Mutations in a minibinder against a bacterial peptidase M15A domain protein

The target was a bacterial Peptidase M15A C-terminal domain-containing protein.

Target sequence: MSPLSPDELNQRLSTHFTLREAVKSNVAMRHGIDNTPPLELIPAMVRVAEHILEPVRAQFRAPIVPSSFYRCPALNTAVGSTNPNSQHTKGEAVDFEIAGFTNYEIAKWISENLDFDQLILECYVPGDPSSGWVHVSYASISENRREILHYNGKFYAPGLS

Starting binder sequence: MTLRRAEIPELIRRFRRRKAELHELARERRARGEFGDDPPSRLLAQLLADLQERFRVFRRVRD

A model of the two together, with the target as the first chain:
Amino acid sequence: MSPLSPDELNQRLSTHFTLREAVKSNVAMRHGIDNTPPLELIPAMVRVAEHILEPVRAQFRAPIVPSSFYRCPALNTAVGSTNPNSQHTKGEAVDFEIAGFTNYEIAKWISENLDFDQLILECYVPGDPSSGWVHVSYASISENRREILHYNGKFYAPGLS
Amino acid sequence: MTLRRAEIPELIRRFRRRKAELHELARERRARGEFGDDPPSRLLAQLLADLQERFRVFRRVRD
């Protein structure tokens, strides 16, 4: 599969988010990995941008630069994931923080205001609201589980704290 | 870069300190009315991506 052209990379998933941002990975570049999604996954990425990223951006009035969004299978392995079925490989999940805001307050707002499949405070230390990062997935209105977890480095537990 | 088990707590501590610096810088820029895609936002995303690559524990618990 050939790399996307500059014009193809500039296509928008939503008002403020582009395909370029969704596939960008320094890990992919360092490992020579082509992180181009199959075309059939782009609608899922659009849904994440529209249902998660745009409302969060509007609420917090701050730029969001995803740290990880789409991950092709090779990239998913290279970043150390042991889950070959990660929703990142389906274009359904995004990891981010917002500079200037705690991960807890972002996650709490999402939990109270948006539809989502999973919302996870990853590598989160209760009592340290900026620890870890926010992971959110969106599948579809009918398939979204609204699962809320935090991960403490050993196991997942229900809730944001 | 080769990580030893004894180095992991110090690396995590430096990551958290750098993150706190980027959050404070972002708050200061917002207080000055500097809104938009800016260096703290880009640097925070890069820092998190590098951490995710380096720590198998963090990456193993992703679905």

Every structure and effect reported here was computed rather than measured.

1. The F35V mutant looked like a large improvement in predicted binding. Phe35, in a binder loop, had rested against target Arg61 and Ala62, whereas valine made no steady contact. The binder shifted: its Asp37 formed a salt bridge with target Arg57, its Ser41 and Arg42 reached target Pro63, and its Leu44 left target Glu97 and Ala99. Removing the bulky ring may have allowed a better seating. F35V was carried forward as the baseline.

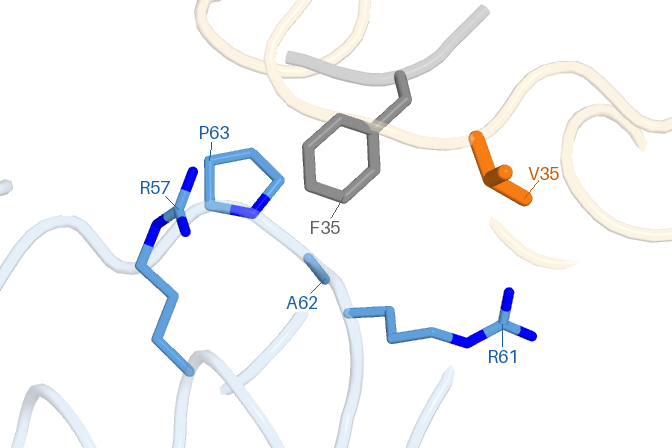
F35V with target Arg57, Arg61, Ala62 and Pro63, showing the old side chain in gray, the new one in orange and target residues in blue. In every panel, a dashed line is a polar contact in that particular model; the text counts only contacts that most of the models share.

2. Versus the baseline, the E53G/R56L design was predicted to be a far weaker binder. In the second helix, binder Glu53 had hydrogen-bonded to target Ser25 and the backbone of Asn26 and Val27, while binder Arg56 lay against target Val79 and Trp133. The mutant could not be placed reliably. Glycine removes those bonds and tends to destabilize helices, but either mutation could have been responsible.

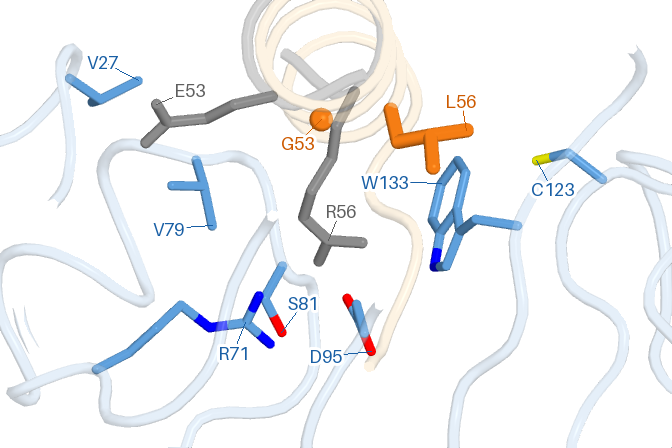
E53G and R56L, overlaid on the baseline pose, with target Val27, Arg71, Val79 and Trp133.

3. The L48K/R62W pair was classed as strongly reducing predicted affinity. Binder Leu48, in the second helix, had packed against target Glu97, Ile98 and Ala99; lysine instead bonded to target Ser67 and Asp95 in a shifted pose. In the binder's tail, Trp62 met target Cys123 but lacked the earlier backbone hydrogen bonds to target Ser81 and Tyr156. The new contacts apparently did not repay these losses.

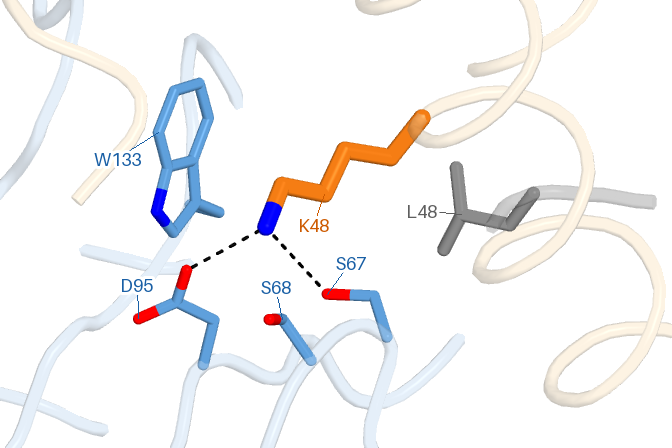
L48K, with the old binder overlaid on the new pose, beside target Ser67, Asp95 and Trp133.

4. With R30M and A45G in place, modelled binding was far worse than for the baseline. Methionine in the first helix kept binder Arg30's contact with target Phe101 but lost its hydrogen bond to the backbone of target Arg61. Binder Ala45 had sat against target Pro63 and Val65, whereas glycine hardly reached the surface. The lost bond, thinner packing or a more flexible second helix could each have contributed.

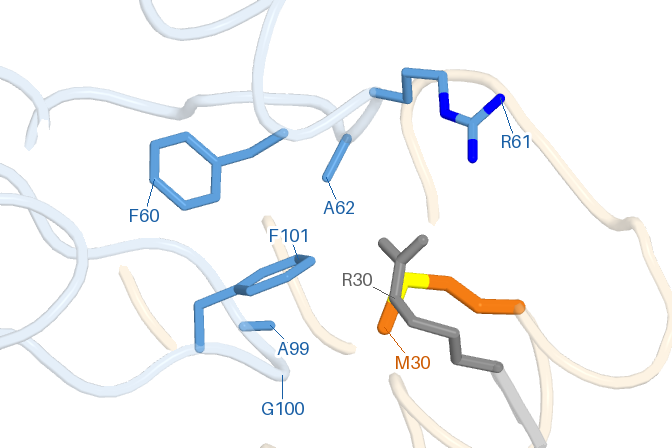
R30M with target Arg61, Ala99 and Phe101.

5. The S41K/E53Q mutant looked like a large step backward in predicted binding, and its position on the target was uncertain. Binder Ser41 had touched target Pro63, where a long lysine might fit poorly. Glutamine retained the size of binder Glu53 but not its charge, possibly weakening the hydrogen bonds to target Ser25, Asn26 and Val27. The two effects were not separated.

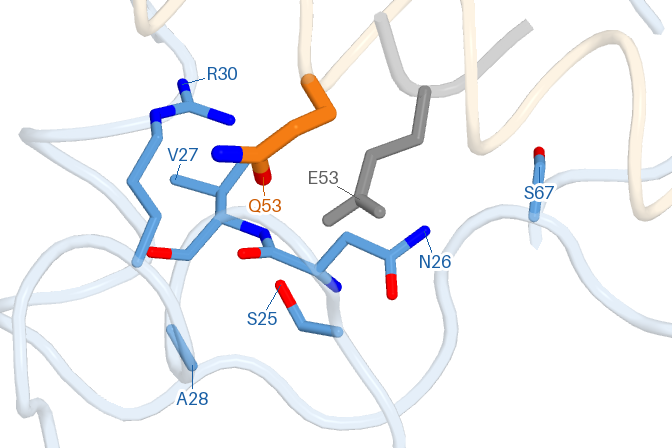
E53Q, overlaid on the baseline pose, with target Ser25, Asn26 and Val27.

6. Against the baseline, the E53A/D63E design was computed to be the weaker binder. Alanine lost the hydrogen bonds of binder Glu53. The binder's terminal Asp63 had formed a salt bridge with target Arg71 and contacted Ser86 and His135, but the longer glutamate only grazed target Gly153. Neighboring tail contacts also disappeared, so either site could explain the decline.

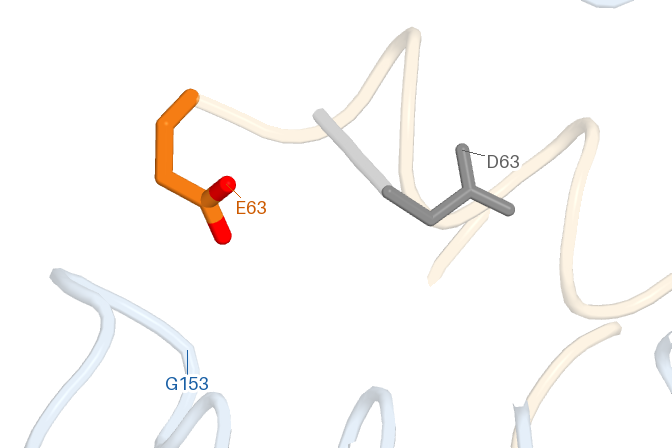
D63E, with the old binder overlaid on the new pose, beside target Gly153.

7. The R27S/R30Q pair was classed as sharply lowering predicted affinity. These arginines of the binder's first helix had lain against target Gly100 and Phe101, with binder Arg30 also bonding to the backbone of target Arg61. No dependable arrangement emerged for the mutant. Shorter, neutral side chains may have been unable to reach these target loops.

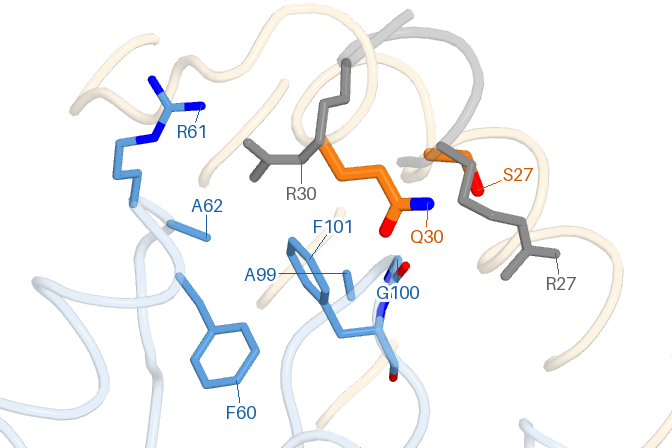
R27S and R30Q, overlaid on the baseline pose, with target Arg61, Gly100 and Phe101.

8. With R62K in place, the target was predicted to be engaged about as well as by the baseline. Lysine in the binder's tail kept the packing and backbone hydrogen bond with target Tyr156, although the bond to target Ser81 was lost. Either long, basic side chain seemed adequate, and the mutation was not retained.

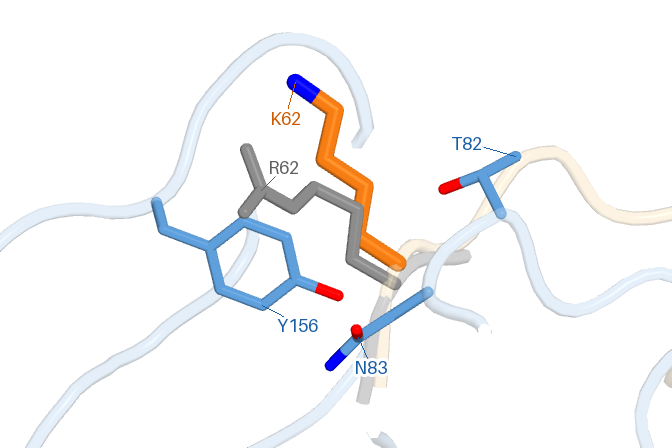
R62K with target Thr82, Asn83 and Tyr156.

9. The R60M mutant looked like a wash in the predictions. Binder Arg60, also in the tail, had hydrogen-bonded through its backbone to target Tyr151, which methionine only brushed. The arginine side chain therefore appeared to contribute little, and the baseline stood.

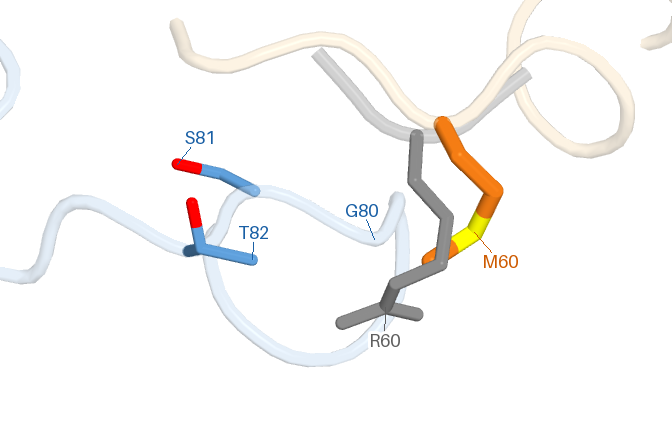
R60M with target Gly80, Ser81 and Thr82.

10. Versus the baseline, the L48A design was expected to bind far more weakly. Alanine gave up binder Leu48's packing across target Glu97, Ile98 and Ala99, leaving faint contact with target Ser67 and Glu97. The pose moved, breaking the salt bridge between binder Asp37 and target Arg57. This single mutation suggested that leucine's nonpolar bulk held the second helix in place, consistent with design 3.

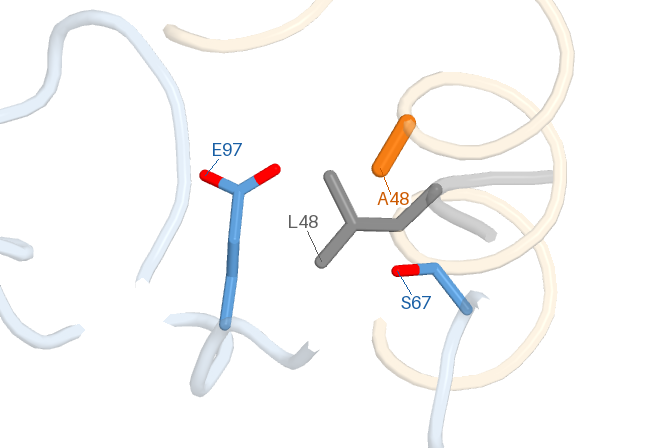
L48A, with the old binder overlaid on the new pose, beside target Ser67 and Glu97.

11. R16Q was classed as neutral for predicted affinity. Binder Arg16, in the first helix, had formed a salt bridge with target Asp128 in the starting design but scarcely reached it in the baseline. Glutamine made no lasting contact, and there was probably little left to lose.

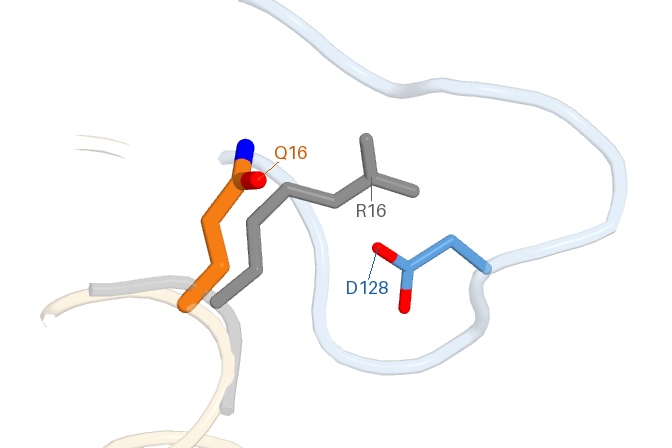
R16Q with target Asp128.

12. With R16H in place, modelled binding roughly matched the baseline. Histidine likewise lost the marginal contact with target Asp128, supporting the view that binder position 16 was peripheral in this pose. Neither replacement was kept.

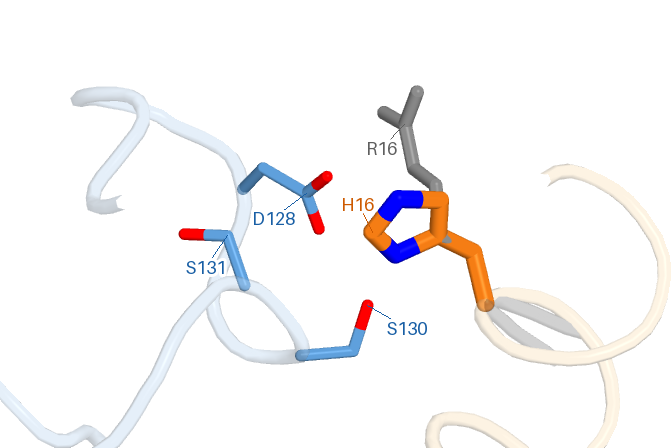
R16H with target Asp128, Ser130 and Ser131.

13. The Q46T/V61A mutant looked essentially unchanged in predicted binding. Binder position 46, in the second helix, only skimmed the target with either residue. In the tail, Ala61 preserved valine's backbone hydrogen bond with target Thr82 and its packing against target Trp133 and Tyr151, suggesting that a small side chain sufficed. The pair was not carried forward.

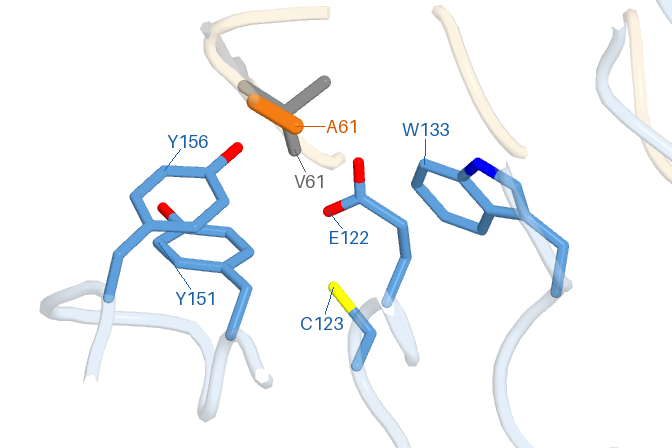
V61A with target Trp133, Tyr151 and Tyr156.

14. Compared with the baseline, the A45M design was predicted to be about an equally good binder. Methionine kept binder Ala45's contacts with target Pro63 and Val65 and extended to Ile98 and Ala99, while binder Lys19 lost its packing against target Glu97. The site appeared to accept more bulk without rewarding it, and alanine stayed.

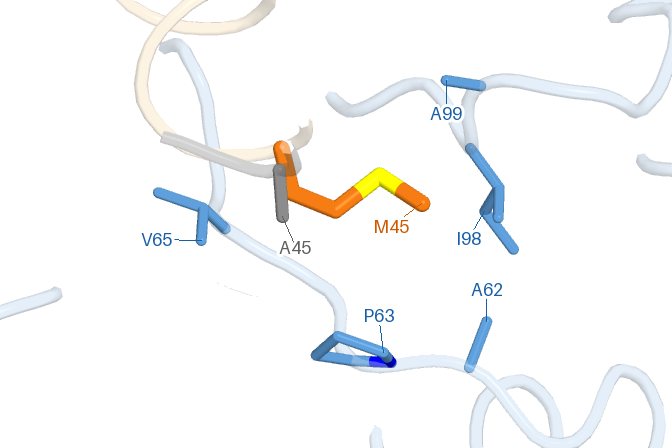
A45M with target Pro63, Val65, Ile98 and Ala99.

15. The D50Y/V57I pair was classed as greatly reducing computed affinity. In the second helix, binder Asp50 had made a salt bridge with target Lys24 and a hydrogen bond to target Asn26, while binder Val57 touched target Val79. The mutant had no reliable placement. Losing the charge pair was a plausible cause, although the bulkier isoleucine could not be excluded.

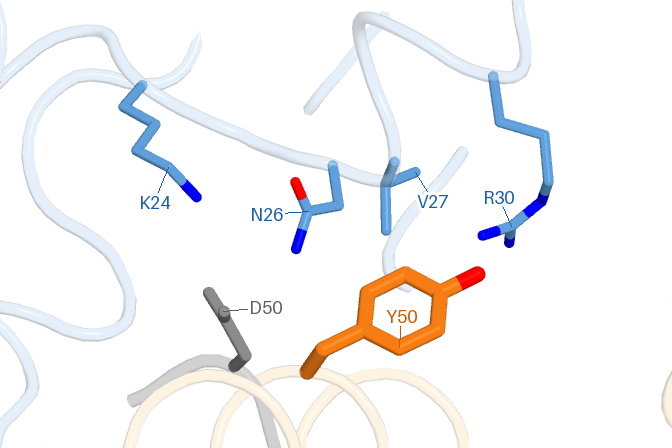
D50Y, overlaid on the baseline pose, with target Lys24, Asn26 and Val27.

16. With R60Q in place, predicted engagement of the target was level with the baseline. Glutamine kept the tail's hydrogen bond to target Tyr151, as might be expected of a bond made by the backbone. The mutation was not adopted.

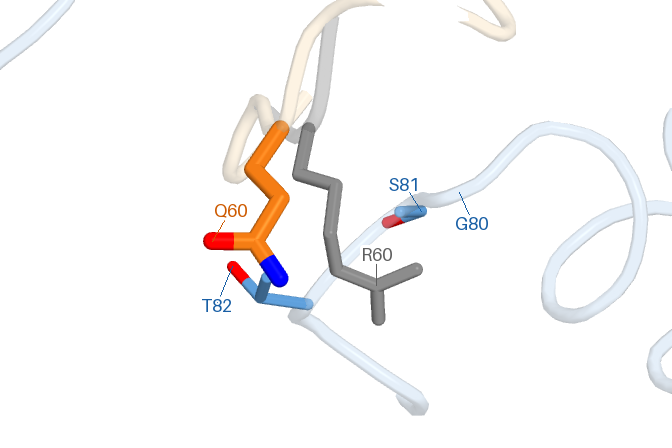
R60Q with target Gly80, Ser81 and Thr82.

17. The R59M/R60P mutant looked like an improvement in predicted binding. Like the arginines they replaced, binder Met59 lay against target Cys123 and binder Pro60 bonded through its backbone to target Tyr151. Binder Glu53 gained packing with target Asn26 and binder Arg56 left target Val79, but both changes had also occurred in neutral designs, so the contacts did not explain the gain. Proline may have stiffened the tail, or methionine may have better suited the cysteine. Both mutations were kept.

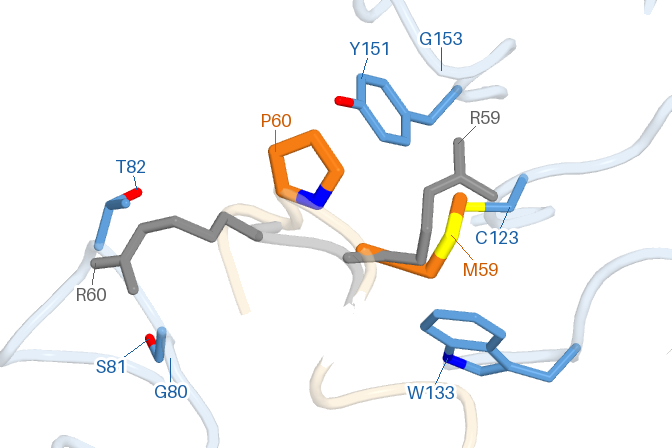
R59M and R60P with target Cys123, Trp133 and Tyr151.

The best design combined F35V, R59M and R60P. It had a confidently modelled interface and was predicted to bind far better than the starting binder.

Final binder sequence: MTLRRAEIPELIRRFRRRKAELHELARERRARGEVGDDPPSRLLAQLLADLQERFRVFMPVRD

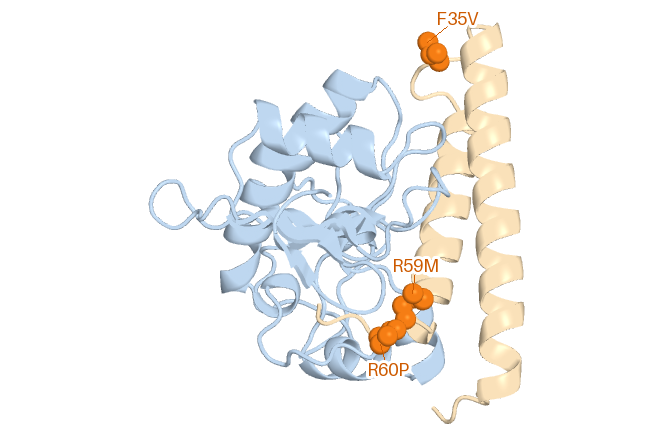
The final complex, with the target in pale blue, the binder in pale orange and the side chains that differ from the start as orange spheres.

The predictions favored an interface centered on the binder's second helix. The clearest requirement was a bulky nonpolar side chain, leucine, at position 48 against target Glu97, Ile98 and Ala99. Paired mutations pointed less directly to acidic binder residues at 50 and 53, facing target Lys24 through Val27, and to long arginines at 27 and 30, facing target Gly100 and Phe101. Binder position 45 accepted alanine or methionine, and loop position 35 fared much better with valine than phenylalanine.

In the binder's tail, which attached largely through backbone hydrogen bonds, the predictions favored Met59 together with Pro60 and accepted arginine or lysine at 62; keeping Asp63 appeared prudent. Binder positions 16, 46 and 61 tolerated the replacements tried. The predictions argued against shrinking Leu48 and, with less certainty about individual causes, against placing a charge there, introducing glycine into the second helix or removing the acids at 50 and 53.